Designing a minibinder against an Ead/Ea22-like protein

The target is an Ead/Ea22-like family protein from Enterobacteriaceae.

Target sequence: MTALNKQALRDNANSIIGILENIAGYEPSDIDGDNVELRFEDECGVDTGCDVSIVDQCHKAADVMRSLLDDLEAAEKRIAEQREYYEGVIADGSRRIAELEARTVCLPKLPVLGSNAEWYEGFAAGASGMRNECADAIRAAGIGVKGE

Starting binder: GPSPDRVRELAEFLLRELGPYFDITVDLTRSDDDGRPRLLPISVRLVPKSDEARAAFEFFKDGDDDDGSRRERRIAALIAAFIAVAAAAALLRR

Backbone model:
Amino acid sequence: MTALNKQALRDNANSIIGILENIAGYEPSDIDGDNVELRFEDECGVDTGCDVSIVDQCHKAADVMRSLLDDLEAAEKRIAEQREYYEGVIADGSRRIAELEARTVCLPKLPVLGSNAEWYEGFAAGASGMRNECADAIRAAGIGVKGE
Amino acid sequence: GPSPDRVRELAEFLLRELGPYFDITVDLTRSDDDGRPRLLPISVRLVPKSDEARAAFEFFKDGDDDDGSRRERRIAALIAAFIAVAAAAALLRR
């Protein structure tokens, strides 16, 4: 059922309710021939039937149609509320993911020493190389590394 | 009040909604007494297509509102609505 057909159904239901309520507002004695013959034929061809009061049936039908329309409106409200809730959950999750993807870490700064000893030059080169390897590994995991 | 065109449109809609359940015939009976025909000389014949339709008709005829399934109540309301629209159409012809 398309959105257009759904609106047409509601318009028809409201129009029908209006007709039912207008007729139901009469006293049965005010309508000559208030009874309508209903004929019902079973599968054996036996004809059964009953007379129904149009005023009484219009009262009953209007009540049922209003109840059904109220139920439809309540269901649509519940669906809209549920949709709004899940849209909020998705938006919050997207925000959290973006925050995680934006996170960065800072690596410790290398010590600054005034020594020119050869052992220290080897140590400093090794420390710098290891820091660079750590930075590369962190970036490969999808985490940003801040410069100094 | 609704226009004759709108009443016909609603009757056609109700026939489409009831079609899966019943073959429907409406007969109009003319009266010749003193120029005053029967106000609502309508006879509606419903031939059910299924046991569900039969159950809904019995509910429409004699059912307590508390005993009907939602579907039986819907079908019964459609029957009543069709009778009302047919009656409105008959009144507009006068």

All structures and effects on binding here are computed predictions, not measurements.

What happens when the binder receives V44W/R54W/F57M/A84I?

Result: Predicted binding is far weaker, and the starting design remains the current lead. Binder Val44 originally lies against target Leu38, while binder Arg54 and Phe57 meet target Phe40. The variant cannot be placed reliably on the target. Two bulky tryptophans may crowd the interface, but no single replacement can be blamed.

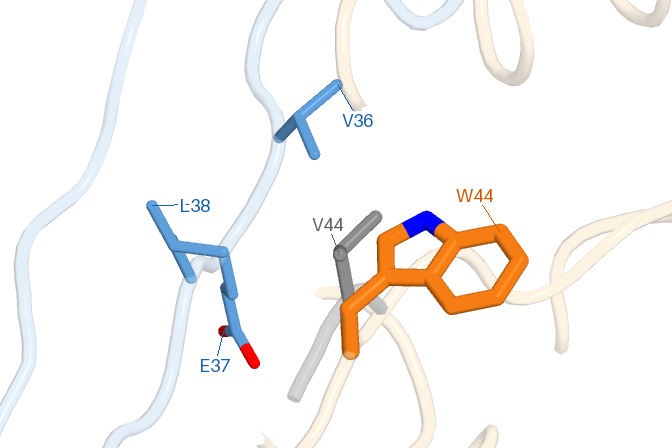
V44W beside target Val36, Glu37 and Leu38, with the old side chain gray, the new one orange and target residues blue. Throughout, dashed lines are the polar contacts of just the one model drawn; a bond that most other predictions lack is treated as absent in the text.

How does V7P/A80T/A81I/I83V fare?

Result: This set is predicted to be very helpful and becomes the current lead. The binder shifts, and its Pro7 reaches target Ile19. In its third helix, Thr80 meets target Lys60 and Ala61, Ile81 covers target Val64 and Met65, and Val83 keeps target Val36 and Leu38. Fuller hydrophobic packing against the target's helices plausibly explains the gain.

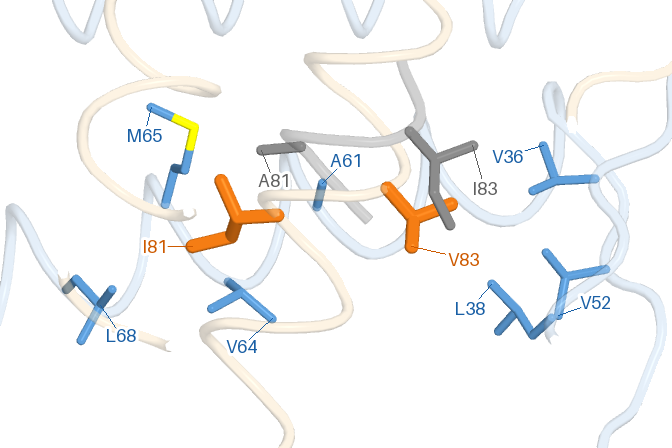
I83V and A81I with target Val36, Leu38, Val64 and Met65.

What does R6V/L40N/L46A/F60R do?

Result: It is predicted to be very harmful, leaving no dependable bound arrangement. In the current lead, Arg6 hydrogen-bonds to target Asn12, and binder Leu46 and Phe60 both touch target Leu38. Losing that bond, trimming the leucine and putting charge against a nonpolar patch could each contribute.

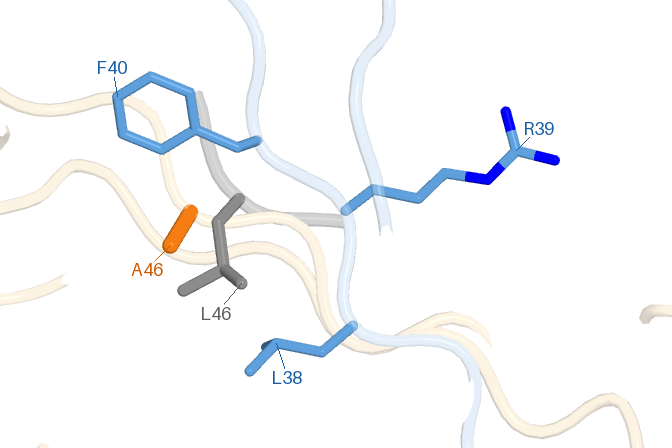
L46A near target Leu38, Arg39 and Phe40.

What about L40D/I42Q/S43T/T80A?

Result: Predicted binding is about the same, so the current lead stays. On the binder's second strand, Gln42 keeps the backbone hydrogen bond to target Glu37 and trades contact with target Val36 for target Gly33 and Asn35. Binder Ala80 gives up most of threonine's packing. These positions seem tolerant, unless gains and losses cancel.

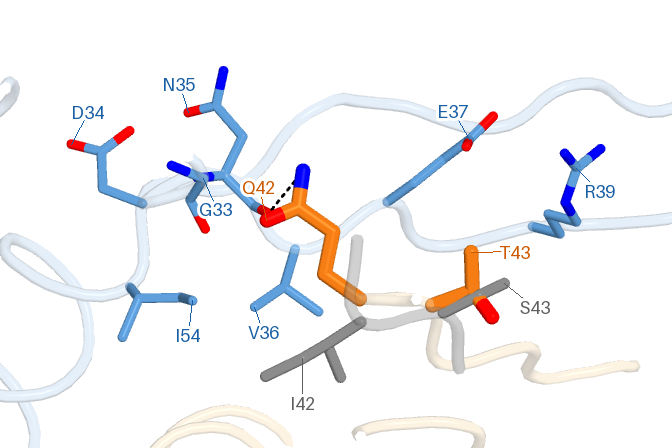
I42Q and S43T alongside target Gly33, Asn35, Val36 and Glu37.

How does the same strand respond to I42R/V44I?

Result: Predicted binding is stronger, and this variant becomes the current lead. Binder Ile44 retains the backbone bonds to target Glu37 and Arg39, and now spans target Val36 as well as Leu38. Binder Arg42 lets go of target Val36 but keeps its own backbone bond. Isoleucine suits strands and adds one carbon, which may improve the fit, though neither replacement is tested alone.

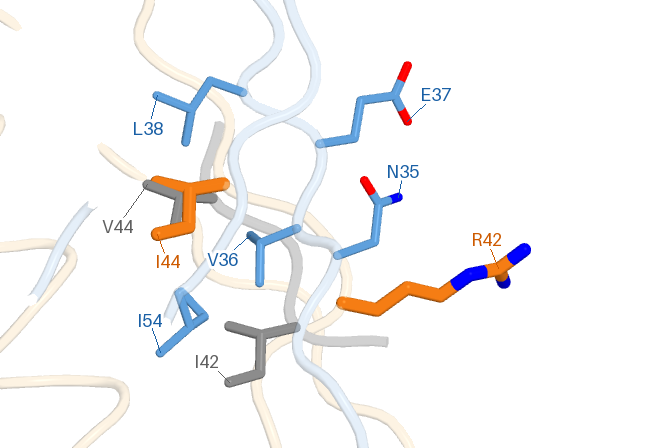
V44I and I42R opposite target Val36, Glu37 and Leu38.

What follows from F60A/I81P?

Result: The pair is predicted to be very harmful, and no reliable complex emerges. Alanine removes the ring that rests on target Leu38 and Val52. Proline replaces the isoleucine facing target Ala61, Val64 and Met65, and may also distort the binder's third helix.

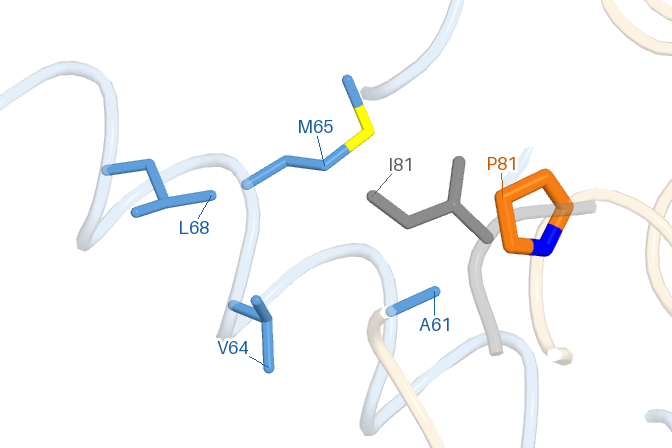
I81P facing target Ala61, Val64 and Met65.

Does D33R/L40Y/F60T/L92M change anything?

Result: Predicted binding is weaker. Binder Arg33 gains a salt bridge to target Asp32, and binder Tyr40 and Met92 keep their predecessors' partners. However, binder Thr60 loses target Val52 and only grazes target Leu38, making the missing ring the likeliest cost.

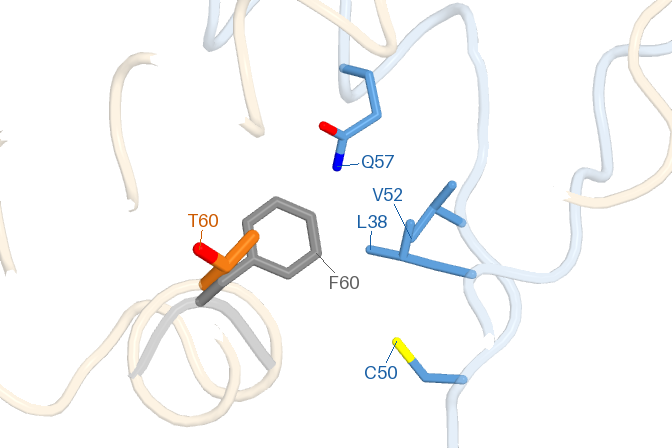
F60T near target Leu38, Cys50, Val52 and Gln57.

What is the effect of R6T/I81A?

Result: Predicted binding becomes much weaker. Binder Thr6 still touches target Ile16 but lacks the hydrogen bond to target Asn12, while binder Ala81 falls short of target Val64 and Met65. The binder's Pro2 and Pro7 also leave target Ile19. Together, the shorter side chains appear to loosen the hold on the target's helices.

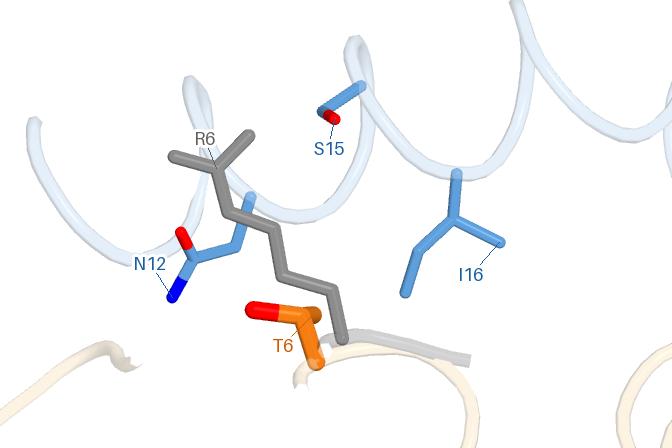
R6T beside target Asn12, Ser15 and Ile16.

How does L10W/L40N compare?

Result: It is predicted to be harmless but no improvement, and is not kept. In the binder's first helix, Trp10 preserves contact with target Ile16 and Met65 and adds a hydrogen bond to target Asn12. Binder Asn40 loses touch with target Asp32. There seems to be room for a large ring at binder position 10.

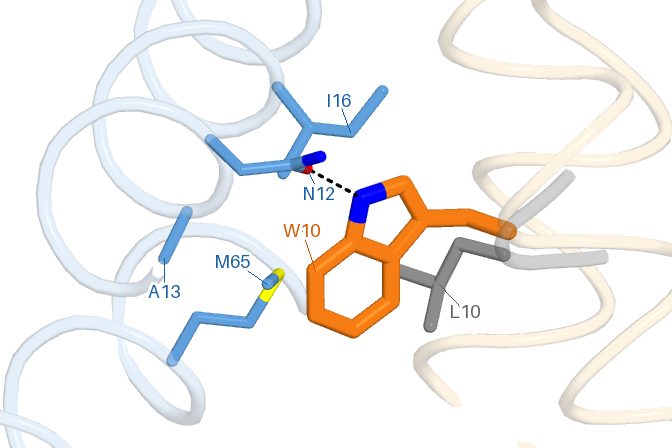
L10W among target Asn12, Ala13, Ile16 and Met65.

What comes of V47S/F60I/A88F/L91R?

Result: The combination is predicted to be very harmful. Binder Phe88 gains packing against target Ile19 and Ile23, and binder Arg91 bonds to the backbone of target Asp32 and Gly33. Yet binder Ile60 scarcely reaches target Leu38, and the first helix sheds contacts. The additions apparently cannot offset these losses, and may cause some of them.

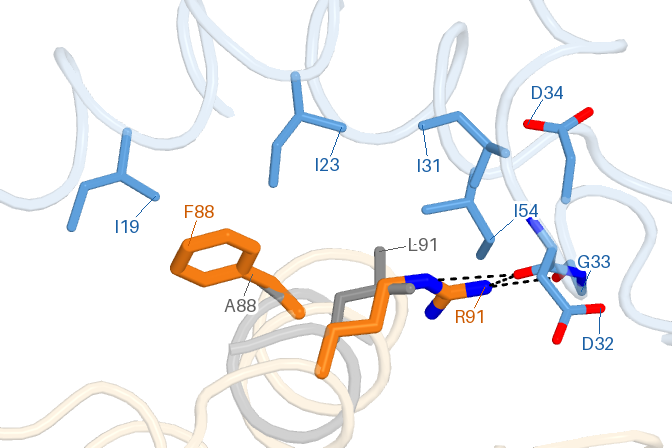
L91R and A88F with target Ile19, Ile23, Asp32 and Gly33.

And L10D/L40M/R42E/L46F?

Result: Much weaker binding is predicted. Binder Asp10 largely abandons target Ile16 and Met65, nonpolar partners ill suited to a charge, and binder Glu42 loses the backbone bond to target Glu37, perhaps through repulsion. Binder Phe46 maintains the strand pairing, so it looks less suspect.

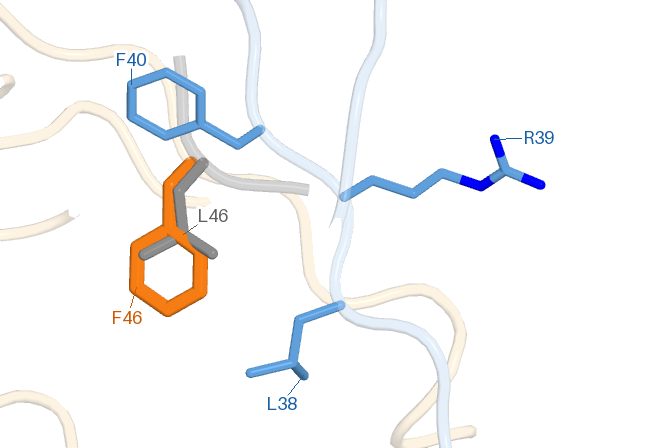
L46F next to target Leu38, Arg39 and Phe40.

How does the binder take R42N/L46D/F57L/T80L?

Result: Predicted binding is far weaker, with no trustworthy placement on the target. The variant gives up binder Phe57, whose ring lies against target Leu38, Phe40 and Gly49, and puts aspartate, a poor strand former, into the pairing strand. Either could matter, as could the larger leucine near target Lys60 and Ala61.

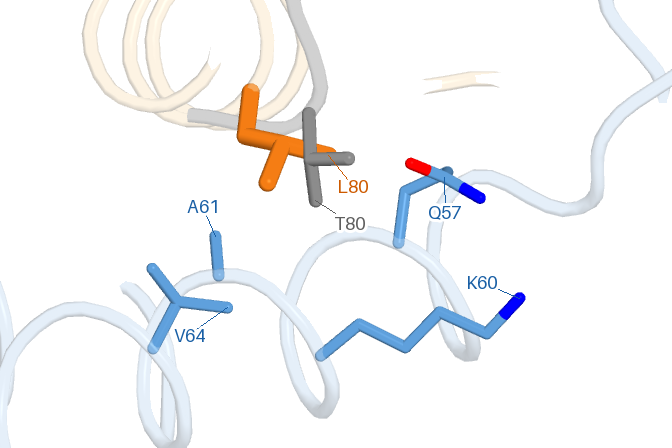
T80L beside target Gln57, Lys60, Ala61 and Val64.

What does L10F/I81V bring?

Result: Predicted binding is essentially unchanged, and the current lead stays. Binder Phe10 still meets target Ile16 and Met65, and binder Val81 still meets target Ala61, Val64 and Met65. Both sites appear to accept other hydrophobic side chains that reach the same partners.

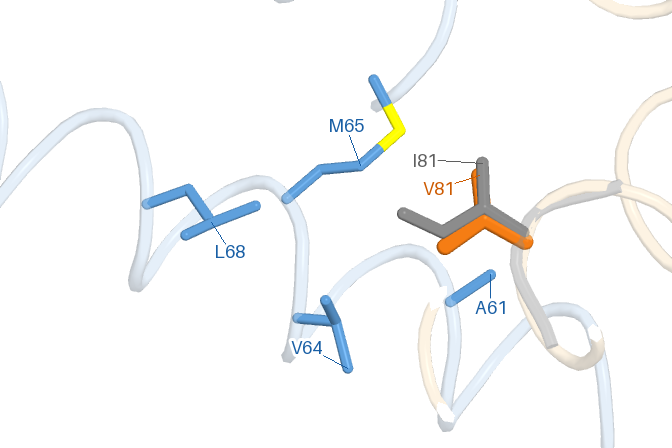
I81V with target Ala61, Val64, Met65 and Leu68.

What happens with R6Q/L92F?

Result: The pair is predicted to be harmful. Binder Gln6 hydrogen-bonds to target Asn12 and Ser15, so that polar link survives. Binder Phe92 only brushes target Ile19, which binder Pro2 also leaves. Poorer coverage of this isoleucine may be the cause.

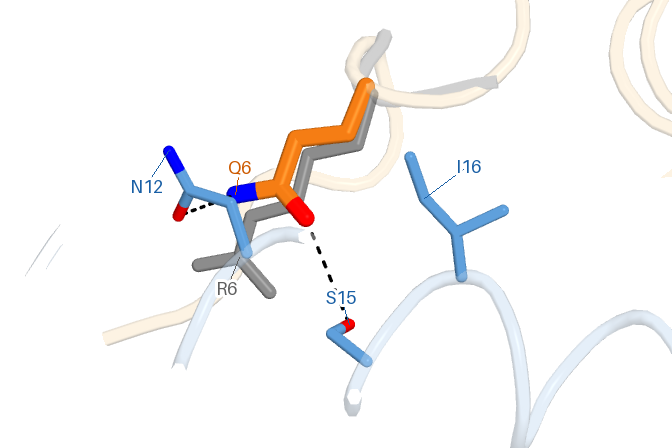
R6Q near target Asn12, Ser15 and Ile16.

Does L40M/R54K make a difference?

Result: These replacements are predicted to be harmless, without a gain, and are not carried forward. Binder Lys54 keeps arginine's contact with target Phe40 and adds target Asp42, while binder Met40 eases away from target Asp32. One long, positive side chain seems able to stand in for the other.

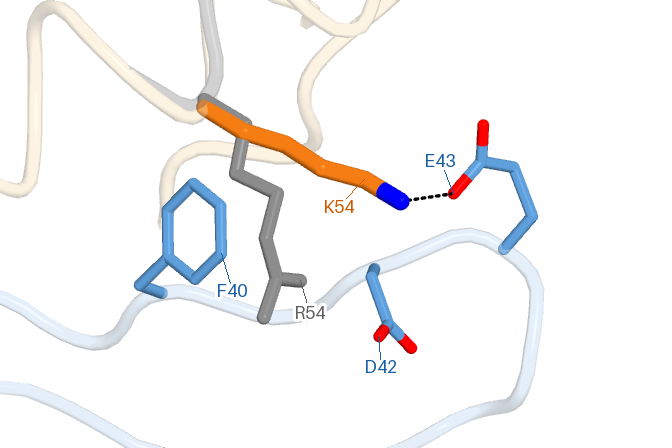
R54K alongside target Phe40, Asp42 and Glu43.

How does R42V/L91V turn out?

Result: Weaker binding is predicted. Binder Val42 picks up target Val36, but binder Val91 no longer reaches target Ile23 and Ile31, and binder Phe57 slips off target Leu38. The lost hydrophobic packing may outweigh the gain.

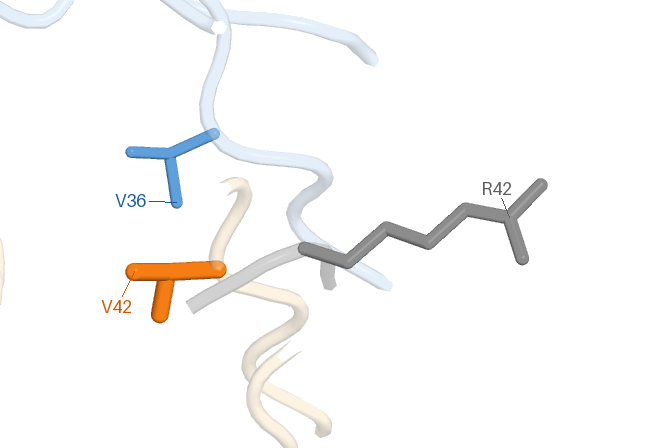
R42V beside target Val36.

What does R6Q/P48Q/E58S/L91N do?

Result: Predicted binding stays about level, and the variant is not kept. Binder Asn91 loses target Ile23 and Ile31, but binder Gln48 adds hydrogen bonds to the backbone of target Glu41 and Glu43, possibly compensating. Binder Gln6 again bonds to target Asn12 and Ser15, and binder position 58 makes no lasting contact either way.

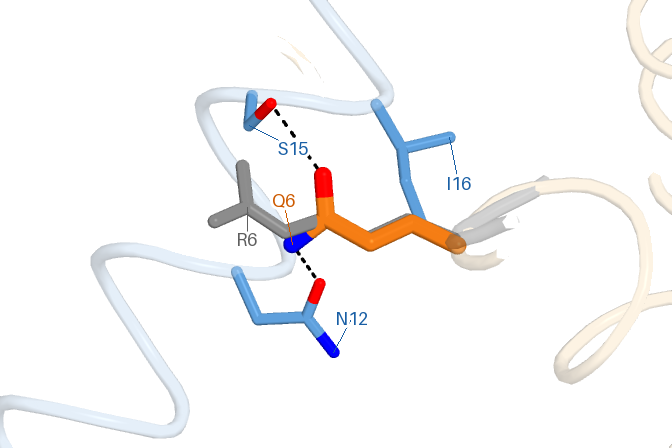
R6Q with target Asn12, Ser15 and Ile16.

The best design overall carries V7P/I42R/V44I/A80T/A81I/I83V, and its predicted binding is far stronger than that of the starting binder.

Final binder: GPSPDRPRELAEFLLRELGPYFDITVDLTRSDDDGRPRLLPRSIRLVPKSDEARAAFEFFKDGDDDDGSRRERRIAALITIFVAVAAAAALLRR

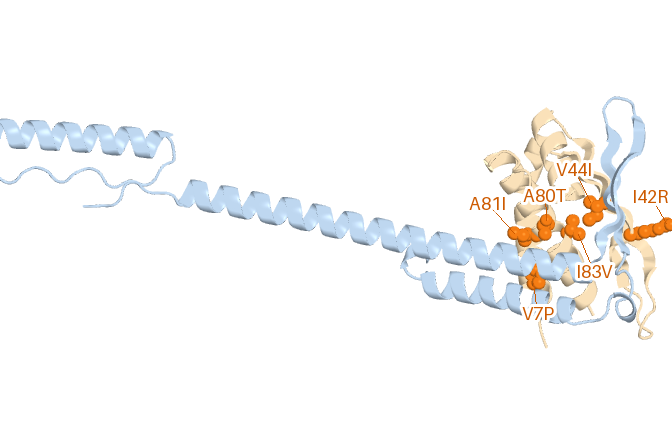
The final complex, with the target pale blue, the binder pale orange and side chains that differ from the start as orange spheres.

The predictions favor a binder that pairs a strand with target Glu37 and Arg39 and covers the neighboring nonpolar surfaces. Binder positions 42, 44 and 46 supply the backbone bonds, with isoleucine at 44 spanning target Val36 and Leu38. Phenylalanines at binder positions 57 and 60 cover target Leu38, Phe40 and Val52. Every variant replacing either ring has weaker predicted binding, though always alongside other replacements.

Against the target's helices, the predictions favor isoleucine or valine at binder position 81, leucine or an aromatic residue at 10, and a long hydrogen-bonding side chain at 6. Leucines at binder positions 91 and 92 cover target Ile23, Ile31 and Ile19, although the loss of Leu91 is tolerated in one combination. Binder position 40 appears permissive.

The patterns to avoid, as far as combined replacements reveal them, are charges facing nonpolar patches, smaller side chains at binder position 60, alanine or proline at 81, and possibly great bulk at 44. In these predictions, a new salt bridge at the rim does not make up for lost central packing.